The surface covered by this binder combines a β-strand, the largely nonpolar faces of neighbouring helices, and several loops. It belongs to an AMP-binding protein from Rhodobacterales, of which the sequence used may be a single domain.

Target sequence: MHAIFDEGAPAPCPAPFNLAAYVLAPATHSPEKVALAIVGPHGAERWSYARLEAAVRGLAAGLQAMGLPEGGRVLLRLGNGVEFPIGYLAAIAAGLVPVPTSAMLTRTEIGKLAAEIEPVAILAGPNVALPDDCPAPVLDIKTQRGFYHG

Starting minibinder, 70 residues: MKITLNEEEGRVTIVPDEDDDGIYVVPSESGLPLMAFKRDKLLFVQVGNQVFPVKVDDEIDEYIFIYKKS

Structure prediction before any mutation:
């Protein structure tokens, strides 16, 4: 059961706080434990903390290599697979703000959304539409070393 | 961990093994996955492009995702 507990303001985050570092921290002590469970149409996929950390850090390094401004928005053009949580966490790990978008958006729809968001980068997975005239550099998730070896 | 899909109800249930820490992701009809991130007493729920922390004192026995309305 999900419950939202509200004692007024939410509990303060640990300082300094990075969600990716926080939820991946068990990789240090429990690297073989299942960290990520993702449900697909053909069953579930499970990744260990070690595998997940490697993929997230590898993708984050790719984003950092692009020299993007701190706190910039990264448009997530990812499918419904493991690339989605990995890309989401990698943007946070790189000091950026992930902006999830529905994989179902058409080229025209994502073009309009990208113009509104003004992202500093677009993180692209396979089989999703990208804007015709991309307003920001595109990082292809398939080219990131930790992601597909993992 | 045990994962059960009830297509009629549009529901996925995930039962953790020993502890409830982890990252749980279920695709939805909208094309935006439902995500929950759990560590210790904090549950982070992704809604749209924001994450909301929730303090959870008790261990979570199961995670229930409604990925479509019946």
């Amino acid at each position: 059961m999900h419950a939202i507990f509200d004692e007024g303001a939410p509990a303060p985050c640990p300082a300094p706080f990075n969600l990716a570092a926080y939820v991946l921290a068990p990789a240090t002590h429990s690297p073989e434990k299942v960290a990520l469970a993702i449900v697909g149409p053909h069953g579930a996929e499970r990744w260990s903390y070690a595998r997940l950390e490697a993929a997230v850090r590898g993708l984050a390094a790719g984003l950092q290599a692009m020299g993007l401004p701190e706190g910039g928005r990264v448009l997530l053009r990812l499918g419904n697979g493991v690339e989605f949580p990995i890309g989401y966490l990698a943007a946070i790990a790189a000091g950026l703000v992930p902006v999830p978008t529905s994989a179902m958006l058409t080229r025209t729809e994502i073009g309009k959304l990208a113009a509104e968001i003004e992202p500093v980068a677009i993180l692209a997975g396979p089989n999703v539409a990208l804007p015709d005239d991309c307003p920001a550099p595109v990082l292809d998730i398939k080219t990131q070393r930790g992601f597909y070896h993992g | 961990m045990k994962i059960t899909l009830n297509e009629e109800e549009g529901r996925v249930t995930i039962v953790p093994d020993e502890d409830d820490d982890g990252i749980y992701v279920v695709p939805s009809e909208s094309g935006l996955p439902l995500m929950a991130f759990k560590r210790d007493k904090l549950l982070f729920v992704q809604v749209g492009n924001q994450v909301f922390p929730v303090k959870v004192d008790d261990e979570i026995d199961e995670y229930i995702f409604i990925y479509k309305k019946s």

All structures and mutation effects here are inferred from computer prediction, not measured. At the outset, binder Ile23 and Val25 pair through their backbones with target Ala35, Ala37 and Val39, while binder Met35 and Phe37 lie against the helices. Every mutation is in the binder, and each mutant is compared with the parent sequence, the best design up to that point.

## Mutant 1: L43T

L43T sharply reduces predicted binding. Neither leucine nor threonine keeps a steady contact with the target, although binder Met1 and Pro27 each lose an interaction. A small polar residue may support the binder's own fold less well than leucine does.

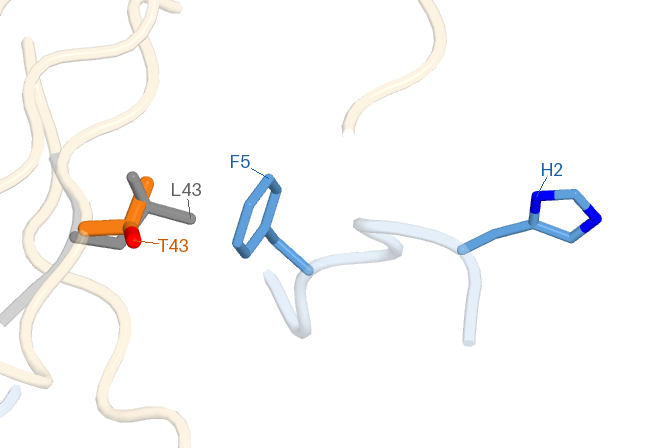
L43T with target His2 and Phe5, showing the old side chain in gray, the new one in orange and target residues in blue. Each close-up shows one of several predicted models, with close polar atoms joined by dashes; a bond that most other predictions lack is treated as absent in the text.

## Mutant 2: G48W

With G48W, predicted binding is essentially unchanged. Glycine only grazes target Pro100, whereas tryptophan rests on target Ser102 and the binder shifts. The loop accommodates a large ring without evident benefit, and the parent sequence stands.

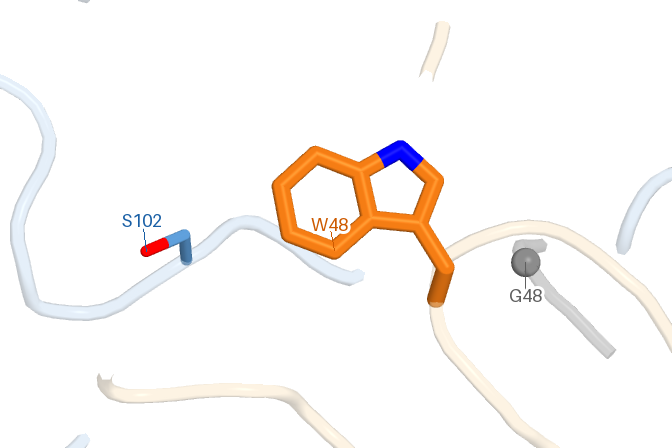
G48W beside target Ser102.

## Mutant 3: V56F

V56F underperforms in silico. This loop position has no lasting target contact with either side chain. The binder moves, exchanging some contacts for others, but these do not clearly explain the loss.

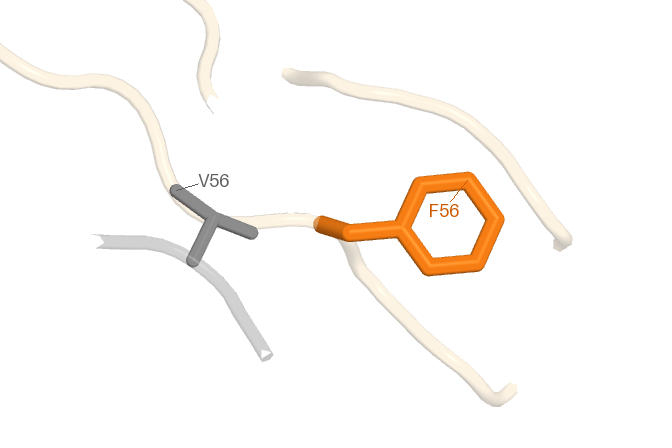
V56F, with the old binder laid onto the new pose and no target residue near enough to draw.

## Mutant 4: D21A

Predicted binding falls steeply with D21A. Aspartate sits at the fringe of target Lys33 and Tyr49, while alanine brushes target Val34, Ala35 and Ala37. The salt bridge from binder Asp19 to target Lys33 also disappears, suggesting that Asp21 helps hold this acidic loop near the lysine.

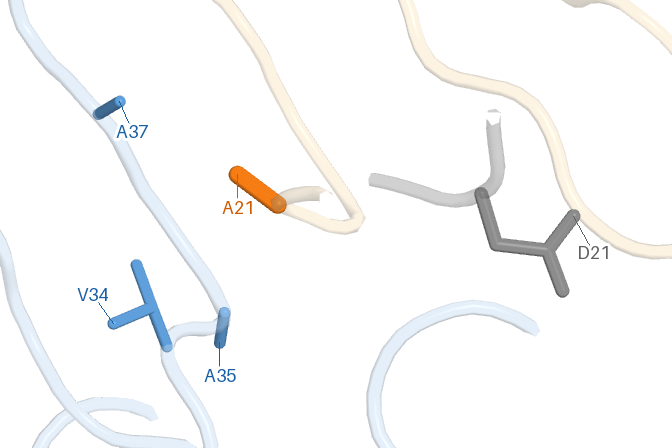
D21A near target Val34, Ala35 and Ala37, with the old binder laid onto the new pose.

## Mutant 5: R39I+V54W

R39I+V54W leaves predicted binding about level. Arg39 hydrogen-bonds to the backbone of target Tyr22 and packs against that residue and target Pro26. Isoleucine gives up the bond and touches target Tyr22 and Val23. Trp54, like the valine before it, meets target Phe5. The pose shifts, and opposing effects could be cancelling. Neither mutation is kept.

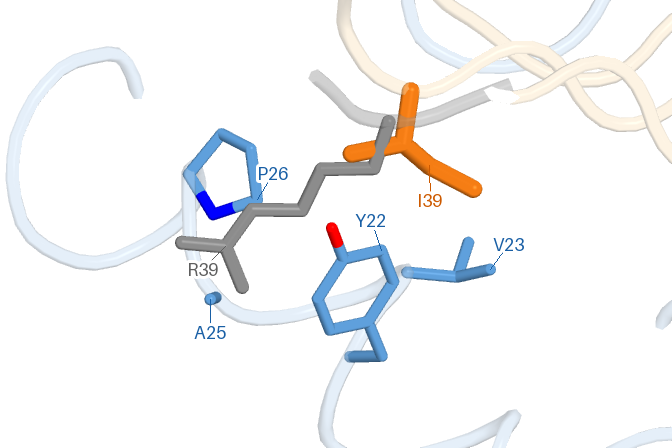
R39I with target Tyr22, Val23, Ala25 and Pro26.

## Mutant 6: I23Y

I23Y underperforms by a wide margin in silico. Tyrosine preserves the backbone bonds to target Ala35 and Ala37 and the contact with Leu36, and also reaches target Val23, Pro85 and Leu89 as the binder shifts. Despite this extra contact, a rigid ring with a polar tip probably fits the nonpolar recess less well than isoleucine.

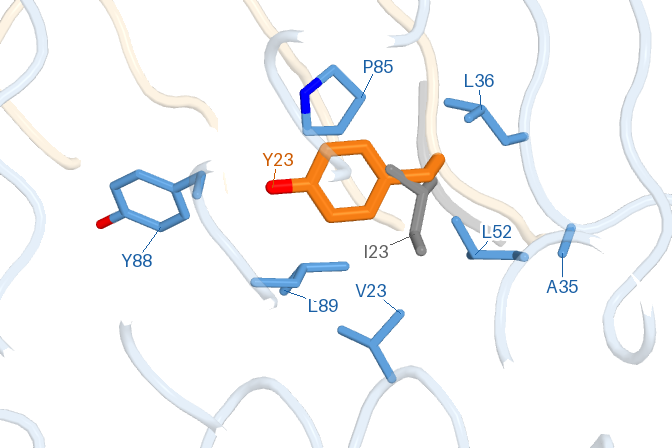
I23Y among target Val23, Leu36, Pro85 and Leu89.

## Mutant 7: G22Y+V54W

For G22Y+V54W, predicted binding is greatly reduced. Gly22 lies just within reach of target Ala35 and Tyr49, and Val54 touches target Phe5, but the mutant cannot be placed reliably. Since Trp54 is tolerated in mutant 5, crowding by the new Tyr22 is the likelier cause, though unproven.

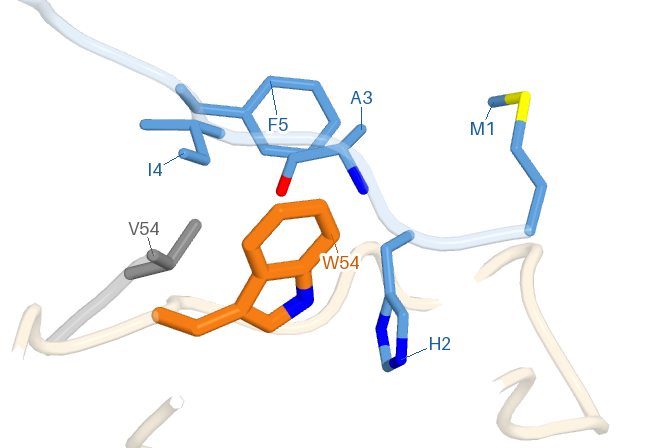
V54W near target Met1 through Phe5, with the mutant laid onto the earlier design's pose.

## Mutant 8: I60V

I60V improves predicted binding and becomes the parent sequence. Isoleucine has no steady target contact, but valine packs against target His2 and Ala3 in a shifted pose. Binder Ile23 also gains target Pro85, and binder Tyr24 gains target Ala37 and Val39. Those gains occur in mutant 2 without benefit, so the new fit against the target's N-terminus is the more plausible explanation.

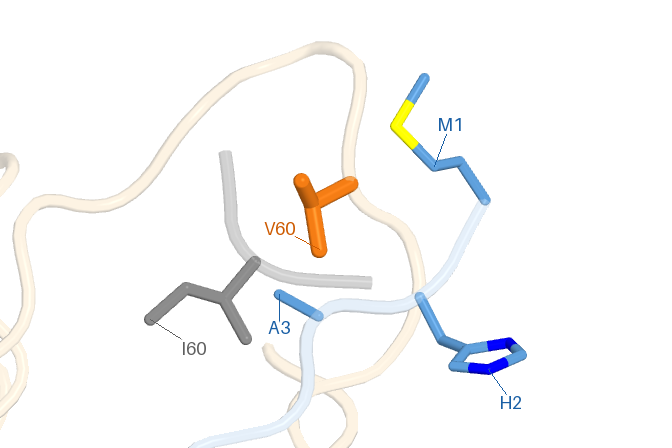
I60V with target Met1, His2 and Ala3, the old binder laid onto the new pose.

## Mutant 9: G22A+I66N

G22A+I66N makes little difference to predicted binding. Ala22 settles against target Val34 and Ala35, so there is room for a methyl group. Asn66 retains the backbone bond to target Phe5 and replaces isoleucine's packing on target Asp6 with a hydrogen bond. The pair is not carried forward.

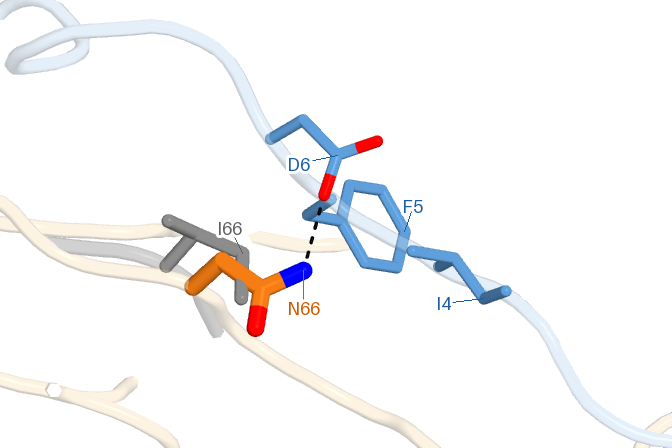
I66N beside target Ile4, Phe5 and Asp6.

## Mutant 10: L34R

Predicted binding is reduced by L34R. Leucine skims target Phe84, and arginine only skims that residue and target Asn80. Hydrogen bonds from binder Ser28 to target Asn80 and from binder Gln46 to target Tyr88 are lost, so the long charged side chain may unsettle its surroundings.

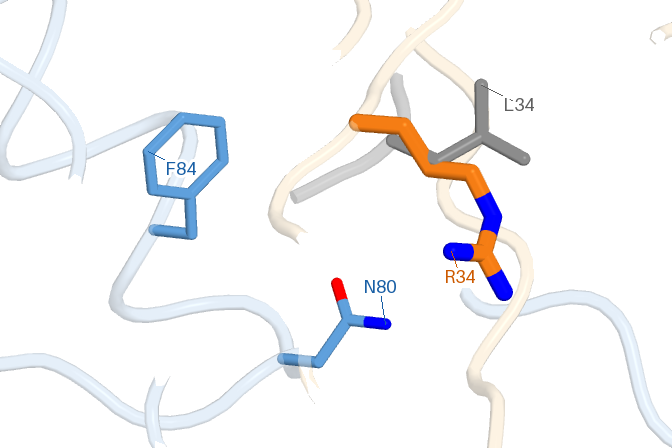
L34R near target Asn80 and Phe84.

## Mutant 11: N6D+P53V

N6D+P53V outperforms the parent sequence in silico and replaces it. Neither position contacts the target steadily, before or after. Elsewhere, binder Leu32 gains target Phe84 and Pro100, while a few other contacts lapse. Replacing proline restores a backbone NH and could regularize its strand, but the effect cannot be assigned to either mutation alone.

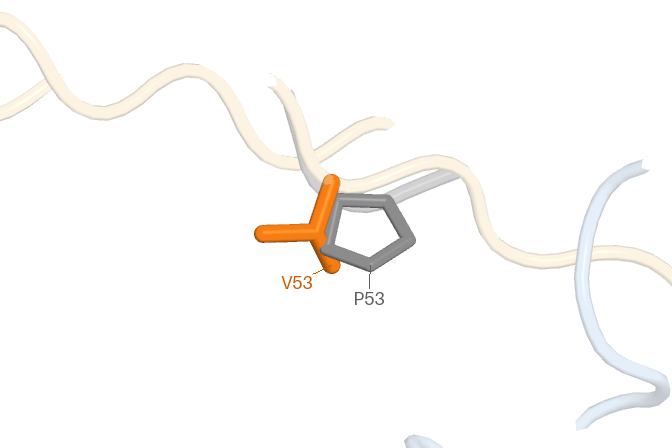
P53V, with no target residue near enough to draw.

## Mutant 12: I23E+R39I

I23E+R39I causes a large drop in predicted binding. In the parent sequence, Ile23 fits among target Val23, Leu36 and Pro85, and Arg39 hydrogen-bonds to target Tyr22, Val23 and Tyr49. The mutant has no dependable pose. Burying a carboxylate in a nonpolar recess should be costly, although losing the arginine may contribute.

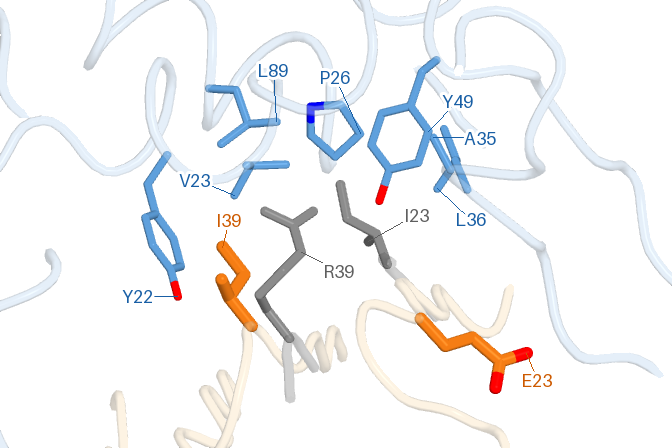
I23E and R39I near target Tyr22, Val23, Leu36 and Tyr49, with the mutant laid onto the earlier design's pose.

## Mutant 13: P33M+I66T

Predicted binding holds roughly steady with P33M+I66T. Methionine extends proline's contacts with target Asn80 and Phe84 to Gly79, Pro100 and Thr101, but binder Leu32 loses much of its grip on the same patch. Thr66 reproduces isoleucine's interactions. Packing seems merely redistributed, and the parent sequence is retained.

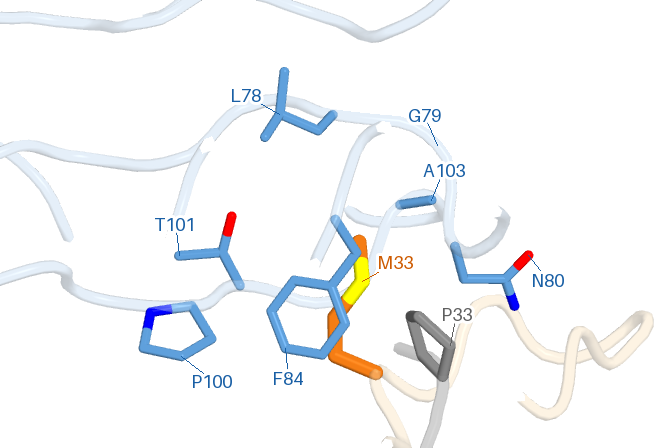
P33M among target Gly79, Asn80, Phe84, Pro100 and Thr101.

## Mutant 14: D21G+F37M

D21G+F37M strongly underperforms in silico. Glycine removes the salt bridge to target Lys33 and the hydrogen bond to target Tyr49 that Asp21 now makes. Met37 keeps target Val23 but trades Tyr22 for Leu19. The loss echoes D21A, though both mutations may play a part.

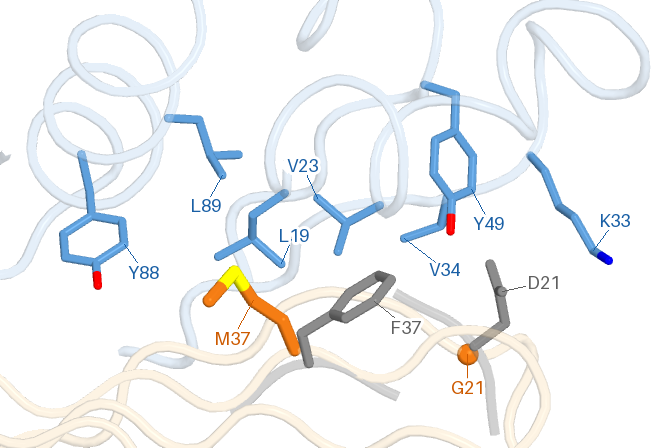
D21G and F37M with target Leu19, Val23, Lys33, Val34 and Tyr49.

## Mutant 15: V51T

With V51T, predicted binding is about the same. Valine makes a backbone bond to target Ala9 and packs against target Ala11 and Cys13, whereas threonine only brushes target Tyr88. These contacts appear dispensable, but the mutation offers no gain and is set aside.

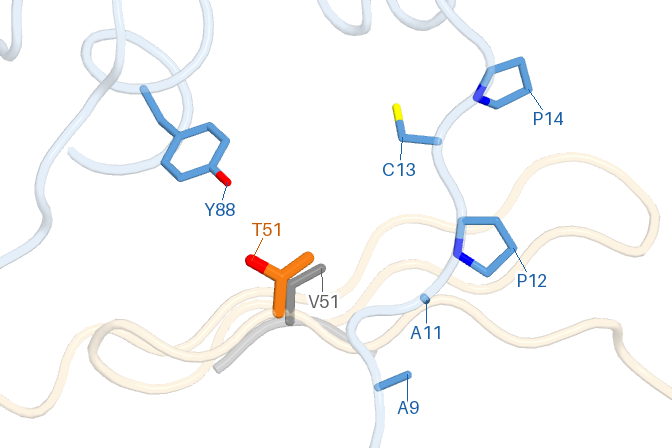
V51T near target Ala9, Ala11, Cys13 and Tyr88.

## Mutant 16: F37T

F37T lowers predicted binding. Phenylalanine spans target Tyr22 and Val23, while threonine reaches only the valine. The smaller, more polar side chain probably leaves this helical face poorly covered.

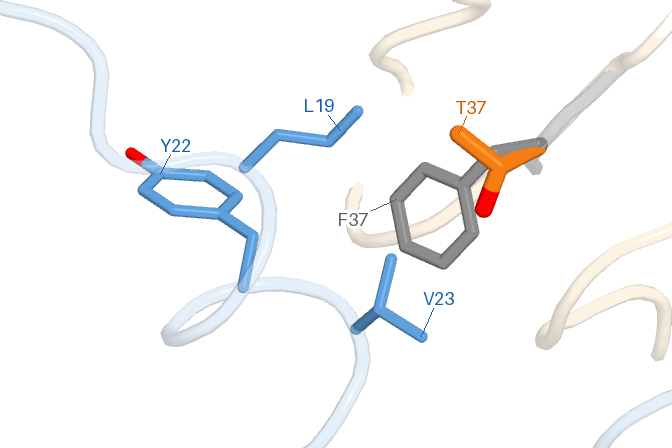
F37T against target Leu19, Tyr22 and Val23.

## Mutant 17: I23W+F52N

I23W+F52N underperforms the parent sequence in silico. Trp23 keeps the strand pairing and isoleucine's packing partners, adding target Leu89. Asn52 largely gives up phenylalanine's contacts with target Phe5, Glu7 and Gly8. Either an ill-fitting ring at 23 or lost packing at 52 could be responsible.

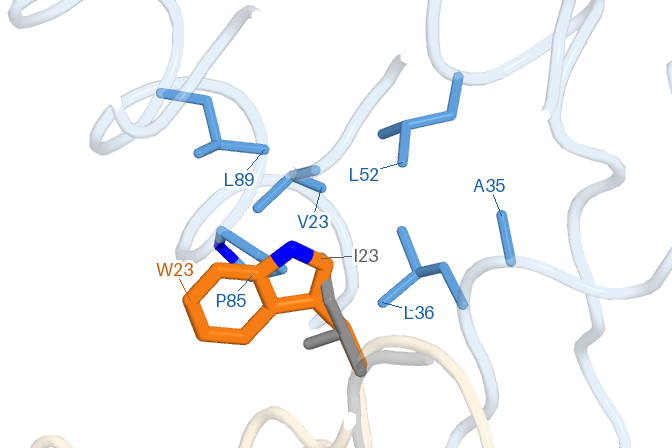
I23W among target Val23, Leu36, Pro85 and Leu89.

## The resulting design

The best design carries N6D+P53V+I60V. Its predicted binding is far better than that of the starting sequence, and its interface is modelled with confidence.

Final sequence: MKITLDEEEGRVTIVPDEDDDGIYVVPSESGLPLMAFKRDKLLFVQVGNQVFVVKVDDEVDEYIFIYKKS

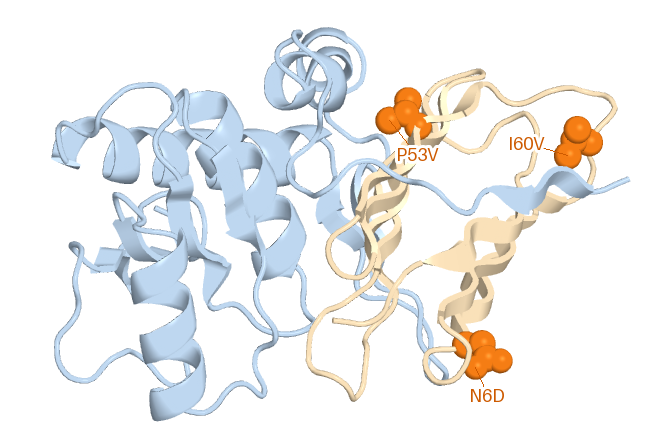
The final complex, with the target in pale blue, the binder in pale orange and the mutated side chains as orange spheres.

The predictions favor a binder that pairs with two target strands. Binder Ile23 and Val25 bond to the backbone of target Ala35, Ala37 and Val39, while binder residues 61 to 66 run along target Met1 to Asp6, with the compact Val60 against the chain's tip. Along this second strand, position 66 appears to accept polar side chains while its backbone bond persists.

Nonpolar side chains cover the surface beside these strands. The preferred choices are a branched aliphatic residue at binder position 23, facing target Leu36 and Pro85, and an aromatic ring at 37, over target Tyr22 and Val23. Binder Leu32, Met35 and Phe44 cover target Phe84 and Tyr88, though they are not varied here. At the rim, the predictions favor aspartate at binder position 21, next to target Lys33 and Tyr49.

The changes to avoid are removing that aspartate, shrinking binder Phe37 and, with less certainty where mutations come in pairs, putting rings or charge at position 23 or bulk at 22. Binder Leu34, Leu43 and Val56 are also best preserved despite making little or no target contact, while added contact alone does not ensure better predicted binding.